Student: Which surface of the target does this antibody Fv cover?

Tutor: A mostly helical face, with a short connecting loop, on an HTH cro/C1-type domain-containing protein from Bdellovibrionota. All structures and binding effects here come from computation rather than measurement.

Student: The target sequence is: MKQDAKYDKKLKEFGMRVRSIREAKGWTLEQTEDYGWSNWQHLQKIESGKNVTLATIFKICEVFKIDPQTLFKD

The starting heavy chain (HC) and light chain (LC) are: VH: EVQLVESGGGLVQPGGSLRLSCATSGFKFSGLAMSWVRQPPGKALEWLGFIRDKRSGETTEYSASVKGRFSISRDNSQSILYLQMNTLRAEDSATYYCARGGFGATDRYYWGQGTSVTVSS VL: DIVMTQSPSSLAVSAGEKVTMSCKSSQSLLHKIANINLLAWYQQKPGQSPKLLIYWASTRQSGVPDRFTGSGSGTDFTLTINGVQAEDLAVYYCKQGLDGATFGGGTKLELK

This is the structural model for those sequences.
Amino acid sequence: MKQDAKYDKKLKEFGMRVRSIREAKGWTLEQTEDYGWSNWQHLQKIESGKNVTLATIFKICEVFKIDPQTLFKD
Amino acid sequence: EVQLVESGGGLVQPGGSLRLSCATSGFKFSGLAMSWVRQPPGKALEWLGFIRDKRSGETTEYSASVKGRFSISRDNSQSILYLQMNTLRAEDSATYYCARGGFGATDRYYWGQGTSVTVSS
Amino acid sequence: DIVMTQSPSSLAVSAGEKVTMSCKSSQSLLHKIANINLLAWYQQKPGQSPKLLIYWASTRQSGVPDRFTGSGSGTDFTLTINGVQAEDLAVYYCKQGLDGATFGGGTKLELK
């Protein structure tokens, strides 16, 4: 998968934000499957800065019970 | 049954080094963050640092009071947490606890019984 | 670094009384995206390891009696014991979990 180096920093920052939310909930990566996430390895890649689809963003918000707007607020 | 057992404490001279171990059982060690906390005799608890789970990259974070002198590591195959303490001083004398945490050193510490470290001549 | 300040440092009460103790942080403990206050309360009885009482500011850990109540948000938090019992003799610590961890100085509860 090609990833524009111009966006690598932003993708890593987003991934760290997703990790921060999961860690605040007190969930291991594996435990996210108990709360509706389908594949913890996919979440691990997201947290490491892999690009995501819009549908994946909505699923993050569903599973973690957050408003999509808050994912991008500073 | 969940168990956390610290060992390796004892008497050490100022400037010395000591490695503490925390043997764990009854849970999936590699899947959880682990912390070290100390308590000098008659004083408050002081967090020292943590190490993240294997799948989160085993990254470490330290309090300012020990950063650069102490290091945390883990052996996930043996389910053992380590604290390497270098350049020890009298103020490092305390009971040292390991704690199983959630992620981000959050609210759910499950504590061991502690091991005593005394730094004196 | 987040500074945690507990007050009072100690207090003495009679069994059955209501007790409150304060924990204040130098910055907000609210995780804005998760909407969770990352504050916990621990009880440490004499000669024992600490034990978790409350997490996320107000959620009781399993097995903790209903007389223990956590409240507050942001920078100001309170632990309340409704009807203190003899076994509640302990030091109580708050802890932030937002950026590393930091314990407060503790509040020692004594019974008259």

With each chain numbered sequentially, what touches what?

Tutor: LC CDR-L1 lies against target R17, S20, I21, A24 and K25. The HC meets charged residues: its R52 pairs with target E23, and its K28 and R55 with target E30.

Student: Round one combines HC R55→M, LC I33→V and LC A34→Y. Is that a worse binder than the start?

Tutor: Yes, it is predicted to bind worse. Methionine cannot keep R55's salt bridge to target E30, valine shortens a side chain lying against target R17, I21, I66 and T70, and tyrosine adds bulk near I21. No reliable pose emerges, and no single mutation can be blamed.

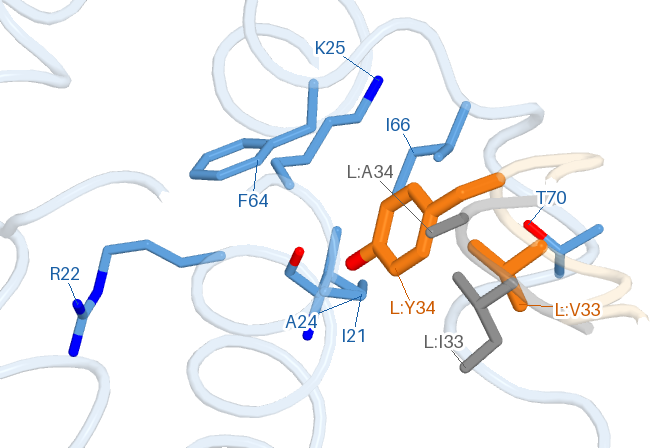
LC A34→Y and I33→V are overlaid on the earlier pose near target I21, A24, I66 and T70, with old side chains gray, new ones orange and target residues blue. Throughout, dashed lines are the polar contacts of just the one model drawn; a bond that most other predictions lack is treated as absent in the text.

Student: How would you rate LC A34→P?

Tutor: Most likely harmful to predicted binding. Alanine only grazes target I21, A24 and I66, yet with proline the complex cannot be placed with confidence. Proline restricts the backbone and may distort CDR-L1.

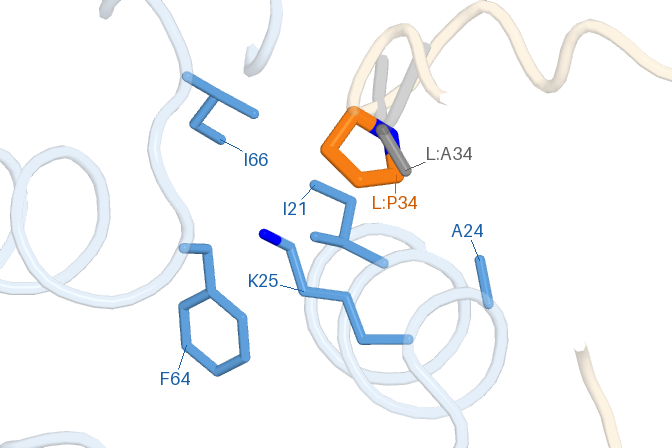
LC A34→P is shown near target I21, A24 and I66.

Student: What happens to affinity with LC H31→L, I33→V and A101→G together?

Tutor: Predicted affinity falls, and the pose is uncertain. Leucine cannot make H31's hydrogen bond to target S20, valine again shortens position 33, and A101 has no stable contact to lose. Their effects cannot be separated here.

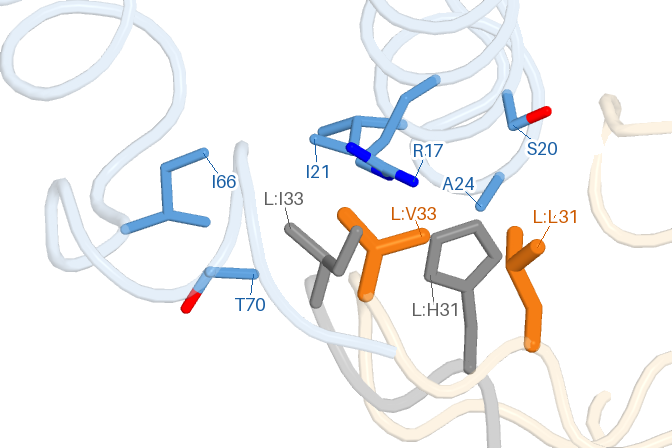
LC I33→V and H31→L are shown near target R17, S20, I21 and A24.

Student: Is the LC I33→L variant predicted to bind more strongly?

Tutor: Yes, it appears to, and it becomes the best design so far. Leucine keeps the packing against target R17, I21 and T70 but loses I66. Fewer contacts hardly explain a gain; perhaps branching farther from the backbone fits this patch better.

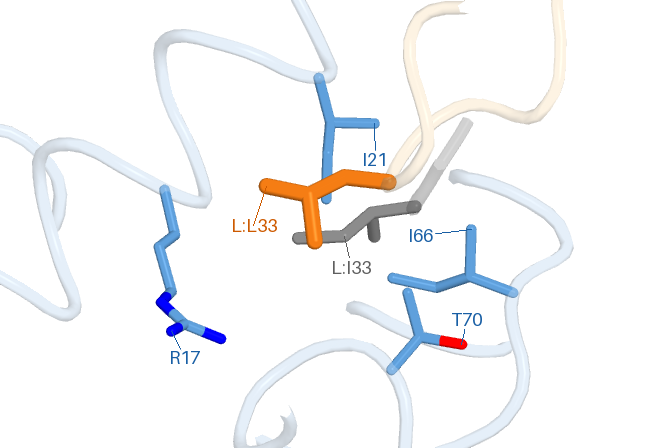
LC I33→L is shown with target R17, I21, I66 and T70.

Student: What is the expected outcome of adding HC G104→S?

Tutor: Probably unchanged binding, so we keep glycine. It just brushes target E23, whereas serine hydrogen-bonds to that residue's backbone. The new bond may do little more than replace one to water.

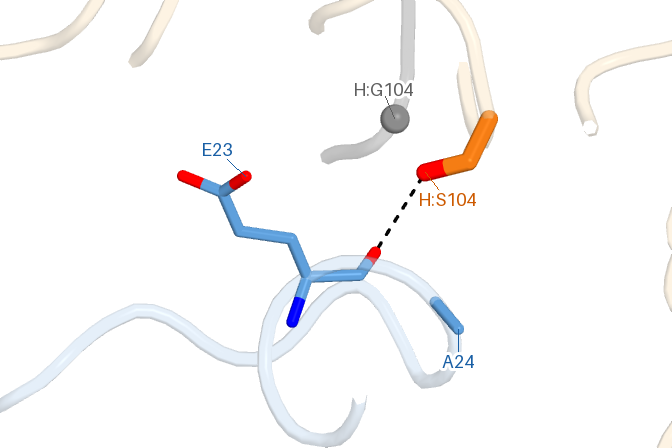
HC G104→S is shown near target E23 and A24, with the old binder overlaid on the new pose.

Student: Does HC F103→V make a worse binder than the best design so far?

Tutor: No, it is predicted to bind about the same, and phenylalanine stays. In the current design the ring has only glancing contact with target E23, while valine packs against it. An aromatic side chain seems dispensable in this CDR-H3 position.

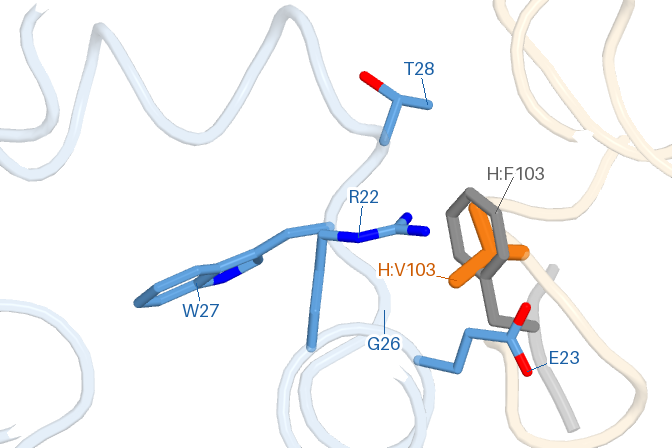
HC F103→V is shown near target E23, G26, W27 and T28.

Student: How does LC A34→M rate?

Tutor: Very harmful to predicted binding. Alanine now rests against target I21, and methionine leaves no dependable pose. There is probably too little room for a long side chain.

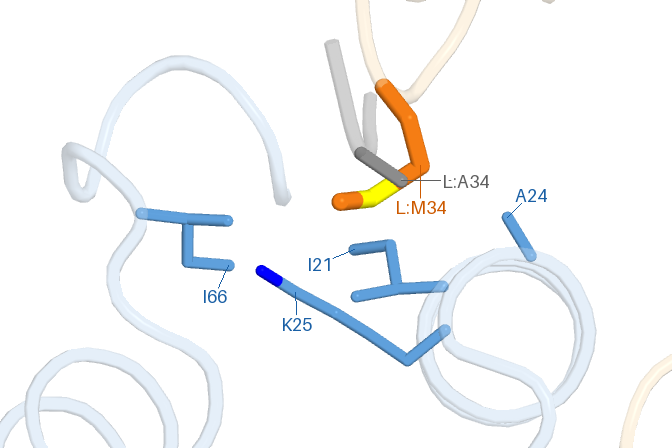
LC A34→M is shown near target I21, A24, K25 and I66.

Student: What does LC L33→V do to affinity?

Tutor: Predicted affinity falls. Leucine reaches target R17, I21 and T70, while valine gives no trustworthy pose and may be too short to cover them. That suggests it also contributes to the declines in rounds one and three.

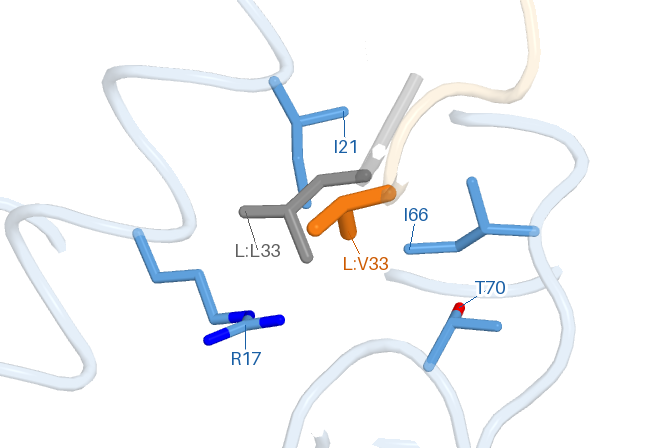
LC L33→V is shown with target R17, I21, I66 and T70.

Student: Is LC L38→I predicted to strengthen binding?

Tutor: Yes, it appears to, and we carry it forward. Both side chains pack against target A24. Elsewhere, HC R55 gains contact with target L29, and HC S56 loses a backbone hydrogen bond to target R19. A small readjustment across the interface may be responsible, since the local contact doesn't explain it.

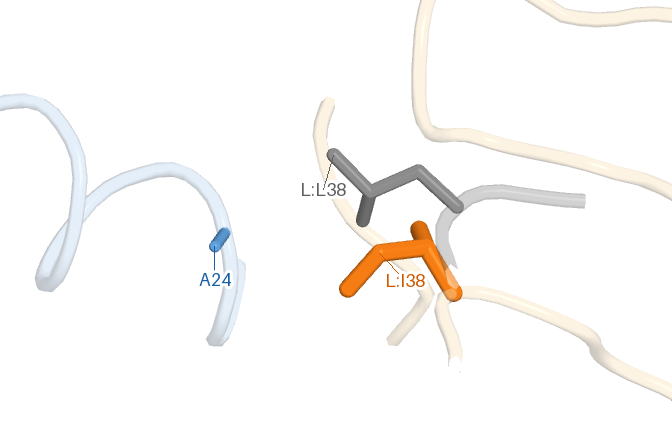
LC L38→I is shown beside target A24.

Student: What should we expect from HC G31→S?

Tutor: Probably unchanged binding, so it is not adopted here. Both residues make a backbone hydrogen bond to target T28. Serine also touches target E30, apparently to little effect.

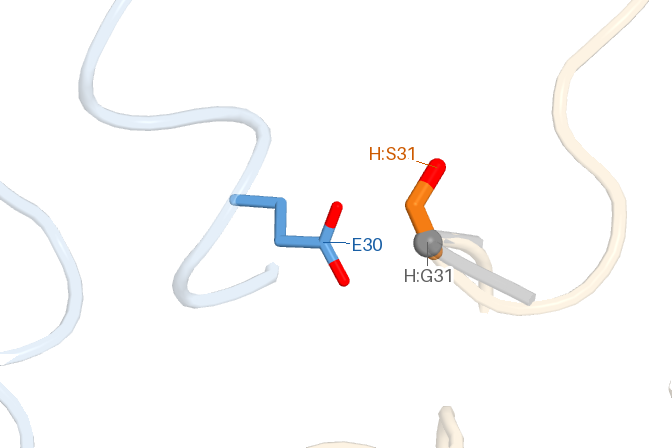
HC G31→S is shown beside target E30.

Student: Is the binder worse after LC H31→F?

Tutor: Yes, it is predicted to bind far worse. Histidine hydrogen-bonds to both the side chain and the backbone of target S20. Phenylalanine packs against S20, I21 and A24 but has no ring nitrogens to make those bonds. The pose shifts, and LC A34 loses target I21, so histidine's polar contacts probably hold this loop in place.

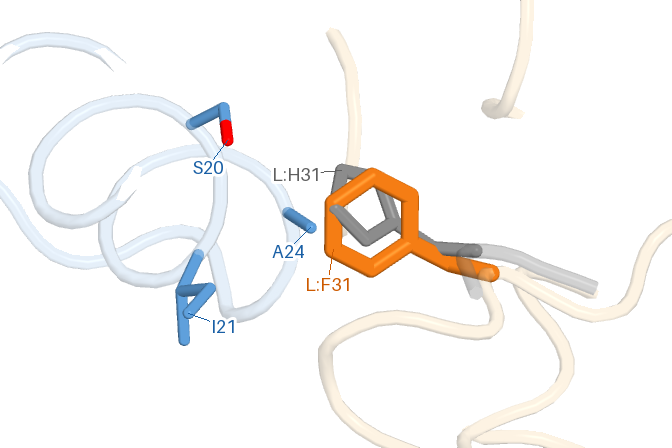
LC H31→F is shown with target S20, I21 and A24.

Student: How would you rate LC L33→M?

Tutor: Most likely harmful to predicted binding. Methionine touches the same target residues, R17, I21 and T70, so the contacts offer no explanation. Its flexible, unbranched chain may fit less snugly than leucine.

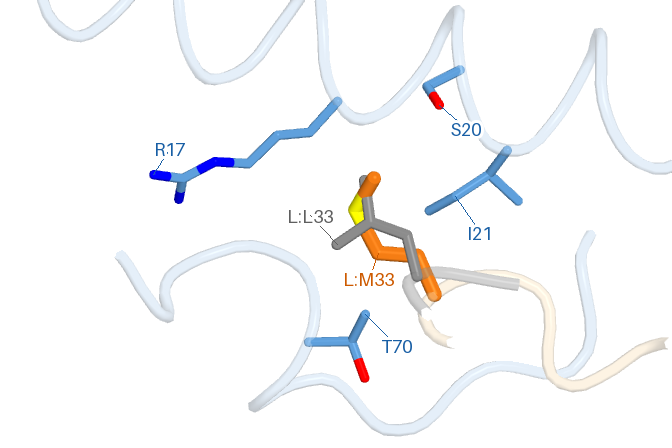
LC L33→M is shown with target R17, S20, I21 and T70.

Student: What happens to affinity with HC L32→E?

Tutor: Predicted affinity rises, giving a new best design so far. Leucine merely leans on target Q31, whereas glutamate hydrogen-bonds to it, which plausibly suits a polar amide better. HC R108 also gains contact with target Q31, and LC W56 with target W27.

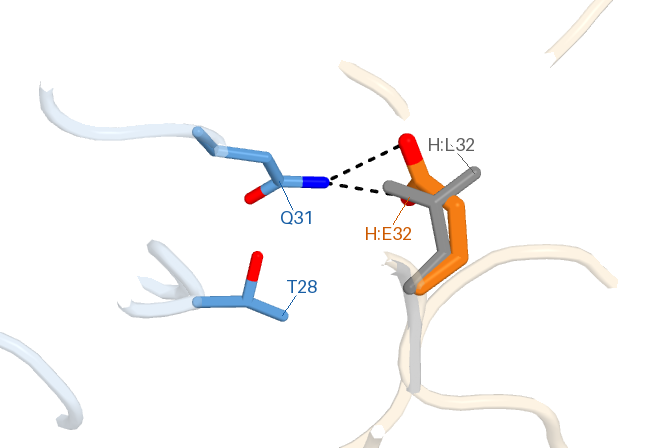
HC L32→E is shown with target T28 and Q31.

Student: Are HC G31→S, F103→L and G104→S together predicted to bind more strongly?

Tutor: Yes, they appear to, and all three are kept. S31 retains the backbone bond to target T28 and adds contact with E30. F103 lies against target E23, G26, W27 and T28 in the preceding design, but leucine makes no lasting contact. S104 turns a light touch into a hydrogen bond to the backbone of target A24, and HC S56 regains its bond to target R19. Each serine is neutral alone in an earlier design, and L103 is never tried alone, so the credit belongs to the combination.

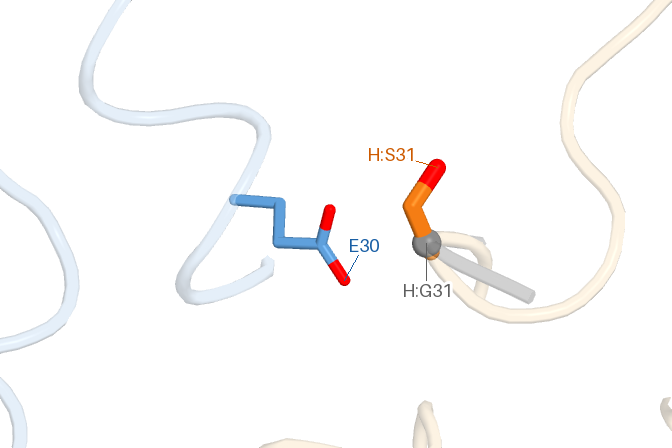
HC G31→S is shown beside target E30.

Student: What is the expected outcome of HC D53→L, HC S56→Y and LC A34→L?

Tutor: Probably much diminished binding, with no credible pose. Beforehand, D53 sits against target T28, S56 bonds to target R19, and A34 packs against target I21. Crowding at position 34 would fit the methionine result, but either HC mutation could contribute.

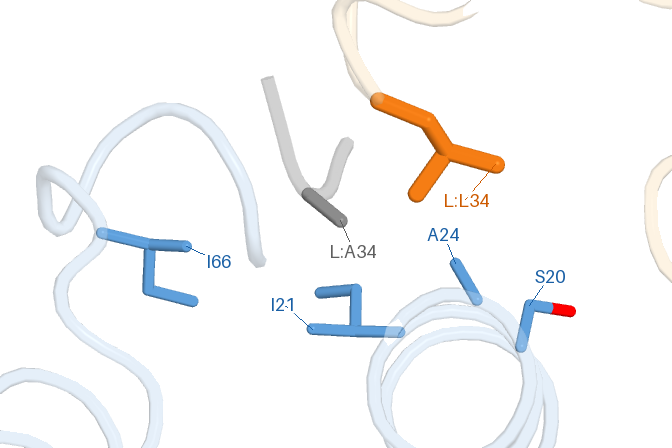
LC A34→L is shown near target S20, I21, A24 and I66.

Student: Which design is best overall?

Tutor: The one from round fourteen, carrying LC I33→L and L38→I with HC G31→S, L32→E, F103→L and G104→S. It is predicted to bind far better than the start, with a confidently modelled interface.

Its sequences are: VH: EVQLVESGGGLVQPGGSLRLSCATSGFKFSSEAMSWVRQPPGKALEWLGFIRDKRSGETTEYSASVKGRFSISRDNSQSILYLQMNTLRAEDSATYYCARGGLSATDRYYWGQGTSVTVSS VL: DIVMTQSPSSLAVSAGEKVTMSCKSSQSLLHKLANINILAWYQQKPGQSPKLLIYWASTRQSGVPDRFTGSGSGTDFTLTINGVQAEDLAVYYCKQGLDGATFGGGTKLELK

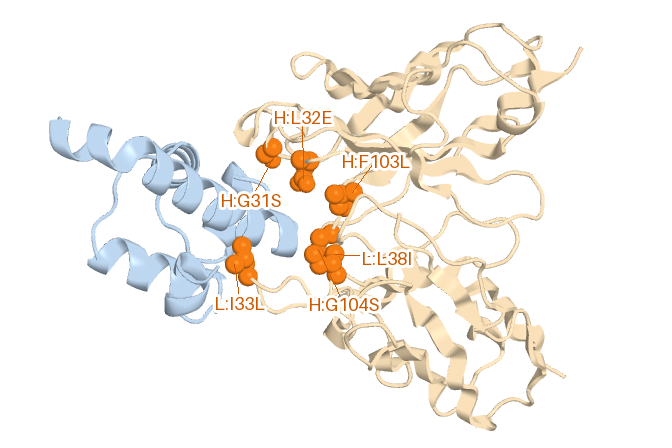
The whole final complex is shown with the target pale blue, the binder pale orange and side chains that differ from the start as orange spheres.

Student: So what does this target want from a binder?

Tutor: Around target R17 to A24, the predictions favor a closely fitted CDR-L1: LC H31 to hydrogen-bond with S20, leucine at LC 33 against R17 and I21, a small alanine at LC 34, and isoleucine at LC 38 against A24.

On the HC side they favor polar partners: E32 for target Q31, and serines at 31 and 104 in company with L103. The best design also keeps the salt bridges from HC K28 and R55 to target E30 and from HC R52 to target E23, though none is tested alone.

They argue against bulk or proline at LC 34, valine or methionine at LC 33, and trading the hydrogen bonds of LC H31 for hydrophobic contact.